# Reading a minibinder's interface with a TfoX N-terminal domain

The target, a bacterial TfoX N-terminal domain-containing protein: MATRRETADFILHKLGHPERFSVKAMFGEFALYADGRPVAFICDDQLFVKIMPESAALDRCERGHAYPGSKPYYLVSEDMIGSERELPAILLRMAEVLPLPKARRKKASKG

The starting minibinder, 71 residues long: SSKEEREQDRAFVLMNRKEFKEDEKNFVKKINRQIKENPGKRKELEALLRSTLAYHKEKLKDFERQLKELQ

Computed backbone of the complex, before any changes:
């Protein structure tokens, strides 16, 4: 399985808010971050959003596995990525309750 | 890229690896339960378990490689 960089870029473009969303490459796939918290995976050119109370507005989505043996995720269609205006807000609300990685210290370190 | 950026990226990879390992553990438990409940499907479920664990083993090598690159 693999994801094209163009797919990740397309998703970022459609989400908007470029200071708030980013991707990190993971050996052929991508992790999608909102405000520094991992909210989704982009695998096999498809968007898999974590299932949690804050993403429940996506409950109508099909479920999928981002990789063999994974927990289920909301499989968000290309149509929804381009047309669902609430998707960015949903991802940002998820980020509010997800932990930041421990090594992320904006006050103590700089690139 | 800076040392701070590598440490941040390393933390993201470690978090993802942790979730990946937890998924593996839960999958093993689920499949073993299904084998007990479905003795006639033991061979099929064992094959699924082996193929999934082989994928996880290779992916963990990818995580370790990525972590070394971010040191």
């Amino acid at each position: 399985m693999a994801t094209r960089r163009e797919t990740a870029d397309f998703i970022l473009h459609k989400l908007g808010h470029p200071e708030r969303f980013s991707v990190k490459a993971m050996f052929g796939e991508f992790a999608l971050y909102a405000d520094g918290r991992p909210v989704a995976f982009i695998c096999d050119d498809q968007l898999f959003v974590k299932i949690m109370p804050e993403s429940a507005a996506l409950d109508r989505c099909e479920r999928g596995h981002a990789y063999p043996g994974s927990k289920p995720y909301y499989l968000v269609s290309e149509d929804m990525i381009g047309s669902e205006r609430e998707l960015p807000a949903i991802l940002l609300r998820m980020a509010e309750v997800l932990p930041l990685p421990k090594a992320r210290r904006k006050k103590a370190s700089k690139g | 890229s800076s040392k701070e950026e590598r440490e941040q990226d390393r933390a993201f990879v470690l978090m993802n690896r942790k979730e990946f390992k937890e998924d593996e553990k839960n999958f093993v438990k689920k499949i073993n339960r299904q084998i007990k409940e479905n003795p006639g499907k033991r061979k099929e479920l064992e094959a699924l378990l082996r193929s999934t664990l082989a994928y996880h083993k290779e992916k963990l090598k990818d995580f370790e490689r990525q972590l070394k690159e971010l040191q």

The target site combines strand residues, including Lys24, Met26, Tyr33, Pro38 and Phe41, with loops carrying Phe27, Lys50, Tyr67 to Lys71 and Pro101 to Arg104. The binder faces it with two helices. Every structure and outcome here is computed, and none is measured. Each mutant is built on the current lead and compared with it.

## Asn16His

What does Asn16His do on the binder's first helix? It brings a predicted gain and becomes the current lead. Asparagine lies against target Met26 and hydrogen-bonds to Tyr33. Histidine does both and also reaches target Pro38 and Phe41, so its ring probably fills the space better while keeping a polar partner for the tyrosine.

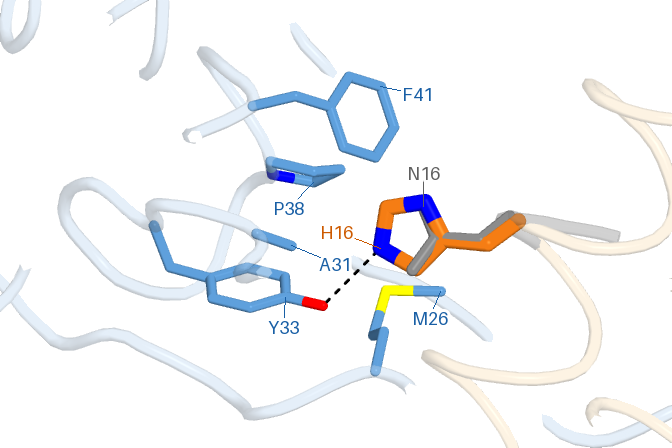
Asn16His beside target Met26, Ala31, Tyr33, Pro38 and Phe41, with the old side chain gray, the new one orange and target residues blue. Here and below, any dashes link polar atoms that lie close in one sampled model; only those that persist from model to model count as bonds in the text.

## Tyr55His

And Tyr55His, on the second helix? Predicted binding is reduced. Tyrosine rests on target Tyr67 and Pro68, whereas the smaller, more polar histidine touches only the proline. The lost aromatic contact may be the cost.

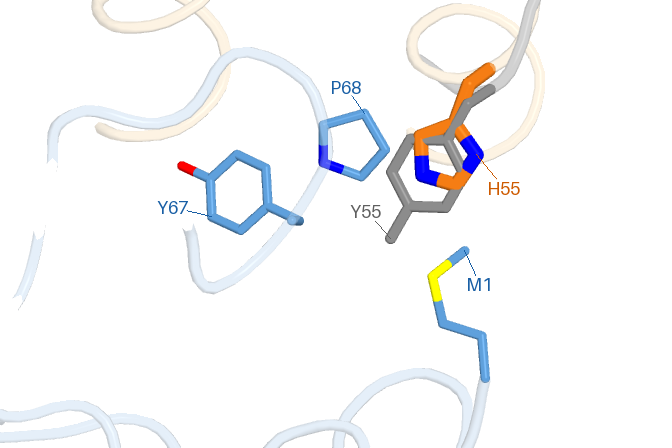
Tyr55His with target Met1, Tyr67 and Pro68.

## Phe20Glu

How does Phe20Glu fare on the first helix? The calculation strongly disfavors it. Phenylalanine sits against target Tyr67, but the mutant yields no reliable bound arrangement. A charged carboxylate is plausibly a poor substitute for that nonpolar ring.

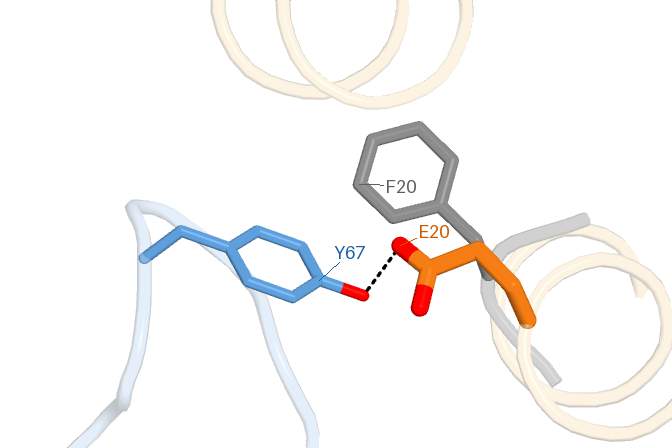
Phe20Glu with target Tyr67.

## Glu19Met

What about Glu19Met, one residue earlier? It is expected to hurt. Methionine trades a salt bridge with target Lys50 for contact with target Phe41, and the charge pair seems to be worth more.

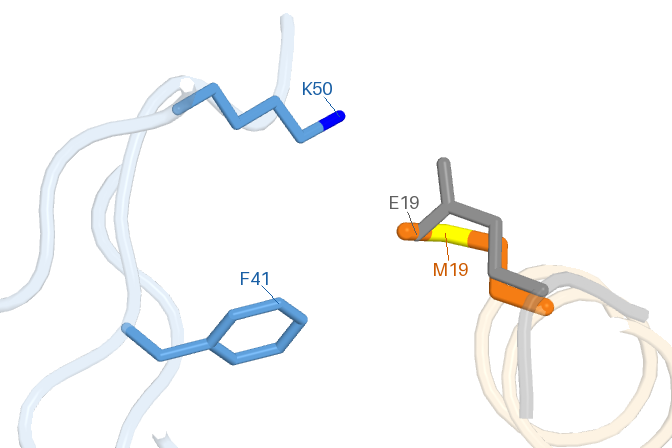
Glu19Met with target Phe41 and Lys50.

## Tyr55Trp and Phe63Leu

What comes of pairing Tyr55Trp with Phe63Leu on the second helix? The result is a predicted loss. Tryptophan keeps tyrosine's contacts with target Tyr67 and Pro68, while position 63 shifts from target Met26 to target Phe27, which binder Lys59 also gains as a packing partner. Either substitution could be responsible.

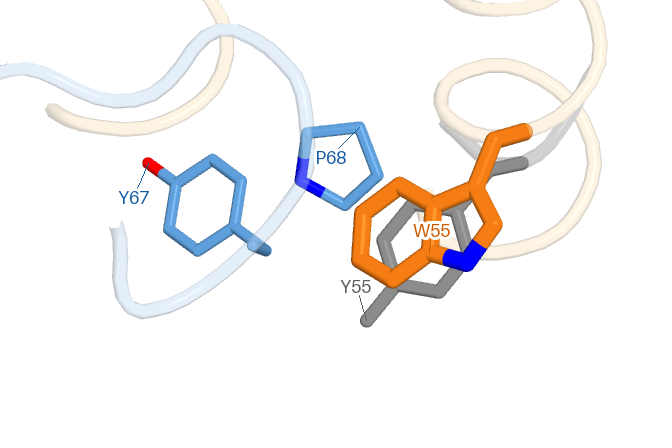
Tyr55Trp with target Tyr67 and Pro68.

## Glu19Phe

Where does Glu19Phe take us? To a large predicted loss, with no dependable placement of the binder. Like methionine, phenylalanine cannot pair with target Lys50, and its rigid ring may be harder to accommodate.

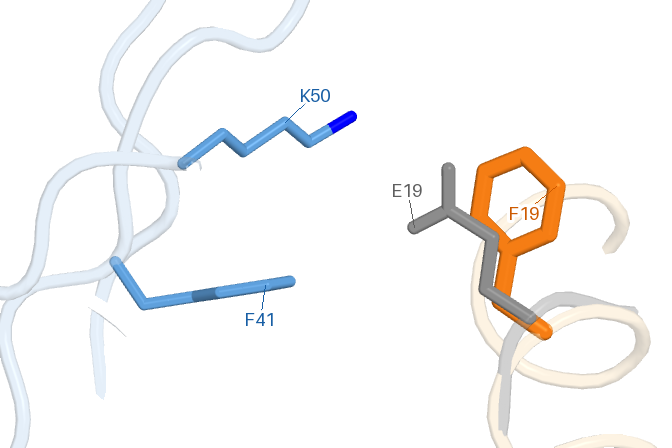
Glu19Phe with target Phe41 and Lys50.

## Met15Ile

Does Met15Ile, on the first helix, make a difference? Predicted binding is essentially unchanged, and methionine stays. It spans target Pro38 and Pro101, while the shorter isoleucine meets only Pro101, apparently at little cost.

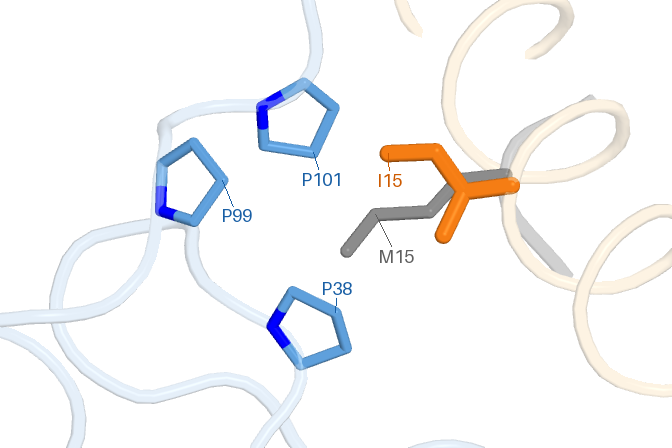
Met15Ile with target Pro38, Pro99 and Pro101.

## His56Trp

What happens with His56Trp on the second helix? It is expected to hurt badly. Tryptophan preserves histidine's hydrogen bond to the backbone of target Pro68 and adds contact with target Tyr67 and Gly69, while binder Lys59 settles against target Phe27. These contacts do not explain the loss, though the larger ring may strain the fit.

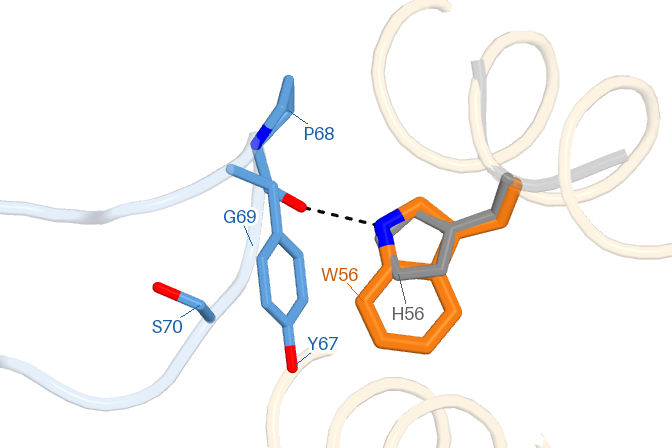
His56Trp with target Tyr67, Pro68, Gly69 and Ser70.

## Asp9Ala

How is Asp9Ala received, early in the first helix? The calculation disfavors it. Aspartate forms a salt bridge with target Lys24, which the small, neutral alanine only grazes. That suggests the charge matters.

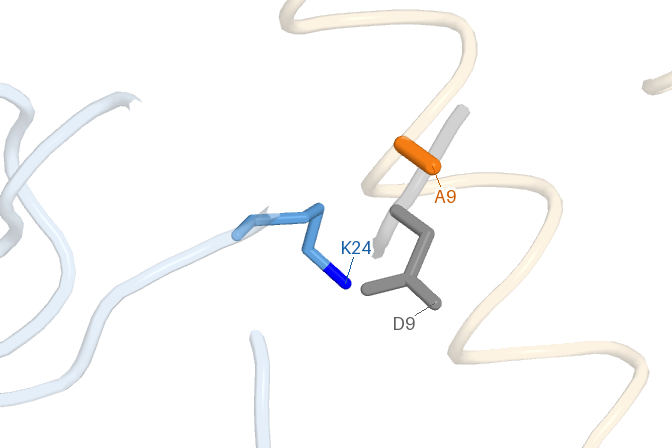
Asp9Ala with target Lys24.

## Phe20Leu and Asp23Pro

What follows from Phe20Leu together with Asp23Pro? Predicted binding is sharply reduced, and no trustworthy complex emerges. In the current lead, both first-helix residues touch target Tyr67. Asp23 also hydrogen-bonds to it, rests against target Ser70 and pairs with target Lys71. Proline lacks that polar chemistry and can disrupt a helix, but its effect cannot be separated from leucine's.

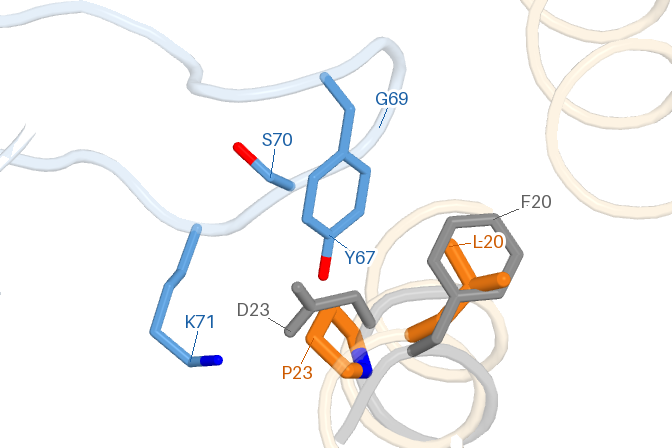
Phe20Leu and Asp23Pro overlaid on the current lead's pose, with target Tyr67, Gly69, Ser70 and Lys71.

## His56Asp

What would His56Asp do? It gives a large predicted loss. Aspartate hardly reaches target Pro68 and loses histidine's backbone hydrogen bond, although binder Val13 gains contact with target Met26. Since tryptophan keeps that bond and also fares poorly, this position probably needs both a donor and the right size.

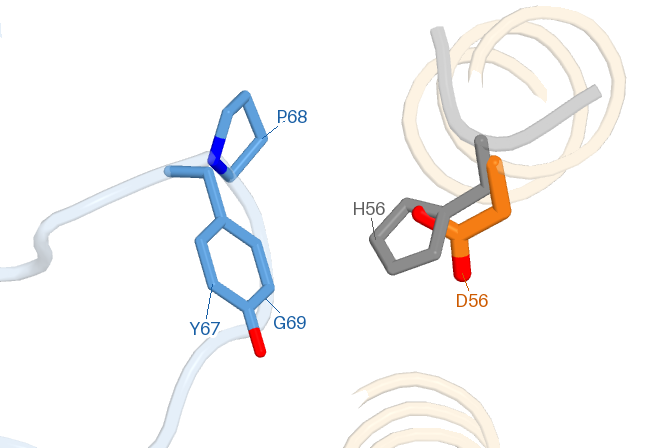
His56Asp with target Tyr67, Pro68 and Gly69.

## Asp23Tyr

How does Asp23Tyr perform? It is heavily disfavored by the calculation, which cannot place the binder with confidence. Tyrosine is bulkier and has no charge to offer target Lys71, so it likely upsets the polar arrangement aspartate makes with that lysine and target Tyr67.

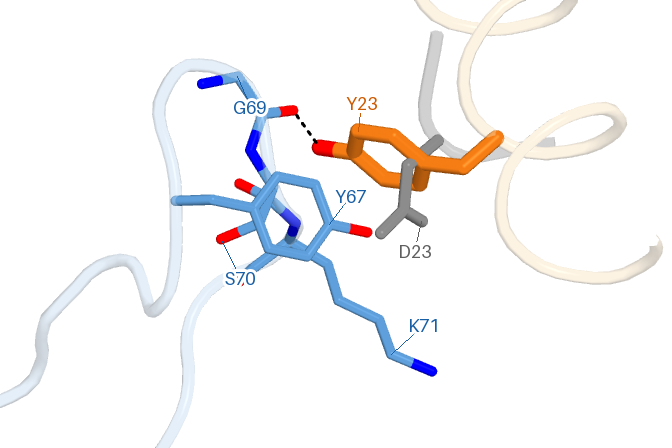
Asp23Tyr with target Tyr67, Gly69, Ser70 and Lys71.

## Ala11Leu and Phe27Tyr

What about Ala11Leu with Phe27Tyr, both on the first helix? Together they reduce predicted binding. Binder position 11 still touches target Pro101 and Lys102, and binder position 27 still touches target Gly69. Unchanged partners leave the loss unexplained, and neither substitution can be singled out.

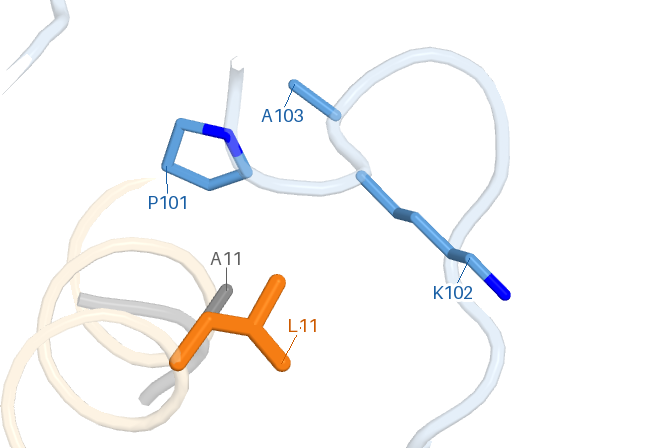
Ala11Leu with target Pro101, Lys102 and Ala103.

## Phe12Asp and Asp62Tyr

What do Phe12Asp and Asp62Tyr do, one on each helix? Predicted binding stays about level, so neither is adopted. Phe12 lies against target Tyr33 and Pro101; aspartate keeps Tyr33, leaves Pro101 and forms a salt bridge with target Lys24. Position 62 touches target Phe27 before and after. Meanwhile, binder Ala11 loses target Pro101 and Lys102, and binder Gln66 loses target Phe27.

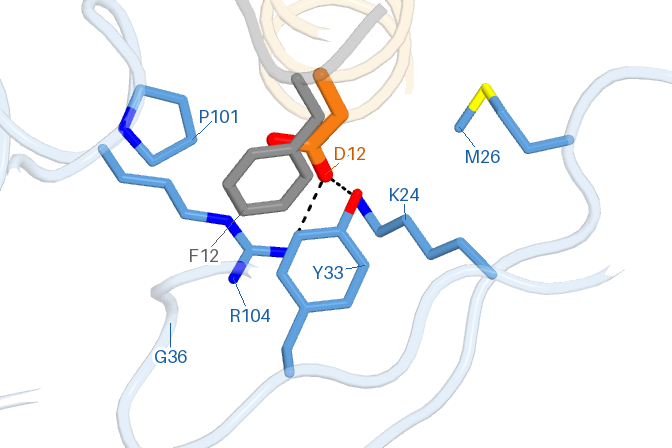
Phe12Asp with target Lys24, Met26, Tyr33, Gly36, Pro101 and Arg104.

## Phe12Asp

And Phe12Asp alone? It delivers a large predicted gain and becomes the current lead. Aspartate again gives up target Pro101 and keeps Tyr33, but now forms salt bridges with both Lys24 and Arg104. Binder Val13 gains target Met26 and binder Lys59 gains target Phe27, while the same Ala11 and Gln66 contacts disappear.

An acid seems to suit these positively charged neighbours better than a hydrophobic ring does. The comparison also implies that Asp62Tyr cancels the benefit in the double mutant.

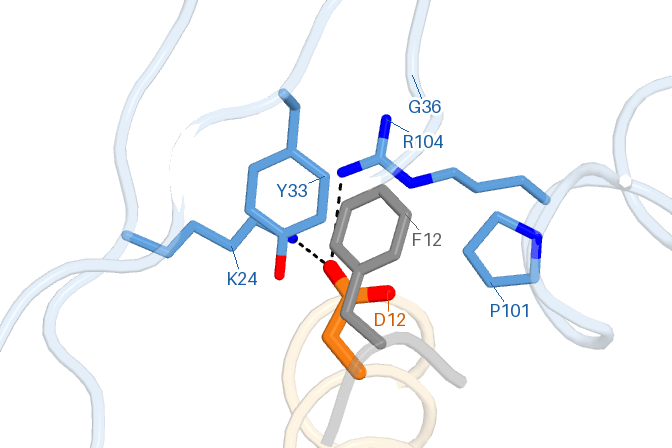
Phe12Asp with target Lys24, Tyr33, Gly36, Pro101 and Arg104.

## Leu14Arg and Met15Phe

What results from Leu14Arg with Met15Phe on the first helix? Predicted binding is improved, and both are carried forward. Leu14 has no consistent target contact, and arginine only brushes target Arg104. Phenylalanine keeps methionine's contacts with target Pro38 and Pro101. Elsewhere, binder Gln8 gains a hydrogen bond to the backbone of target Pro101, binder Ala11 regains target Lys102, and binder Asp12 loses its bridge to target Arg104. Aromatic rings often sit well against prolines, but neither substitution is tested alone, so the credit belongs to the pair.

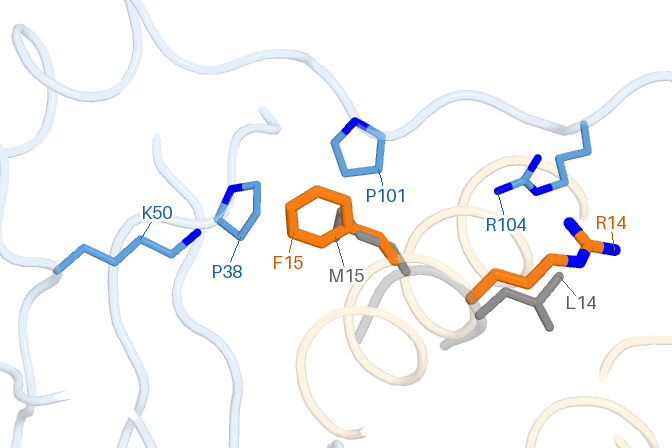
Leu14Arg and Met15Phe with target Pro38, Lys50, Pro101 and Arg104.

## What the target wants

The best design overall carries Phe12Asp, Leu14Arg, Met15Phe and Asn16His. It has a confidently modelled interface and a large predicted gain over the start.

Its sequence: SSKEEREQDRADVRFHRKEFKEDEKNFVKKINRQIKENPGKRKELEALLRSTLAYHKEKLKDFERQLKELQ

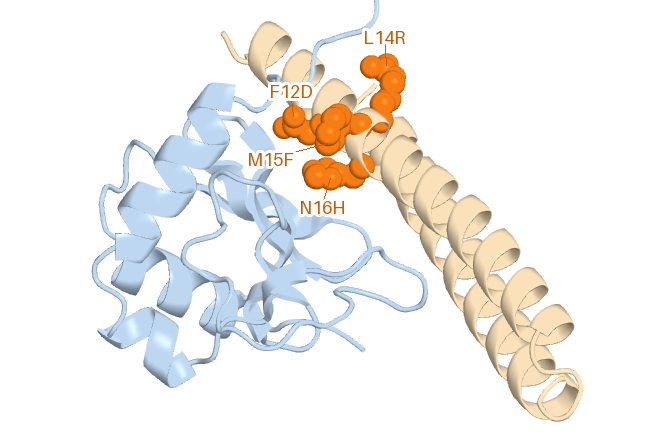
The whole final complex, with the target pale blue, the binder pale orange and side chains that differ from the start as orange spheres.

The predictions favor acids opposite the target's lysines: binder Asp9 and Asp12 at Lys24, Glu19 at Lys50, and Asp23 at Lys71. Between these, they favor binder His16, which hydrogen-bonds to target Tyr33 while nestling among Met26, Ala31, Pro38 and Phe41. Binder position 15 accepts several nonpolar side chains beside target Pro101, with phenylalanine in the final design.

At the target's Tyr67 and Pro68, the predictions favor keeping binder Phe20 and Tyr55 as aromatic surfaces and His56 as a compact donor to the backbone. They argue against removing the acids at binder positions 9, 19 and 23, placing an acid at 20 or 56, enlarging 56 to tryptophan, or combining Tyr62 with Asp12.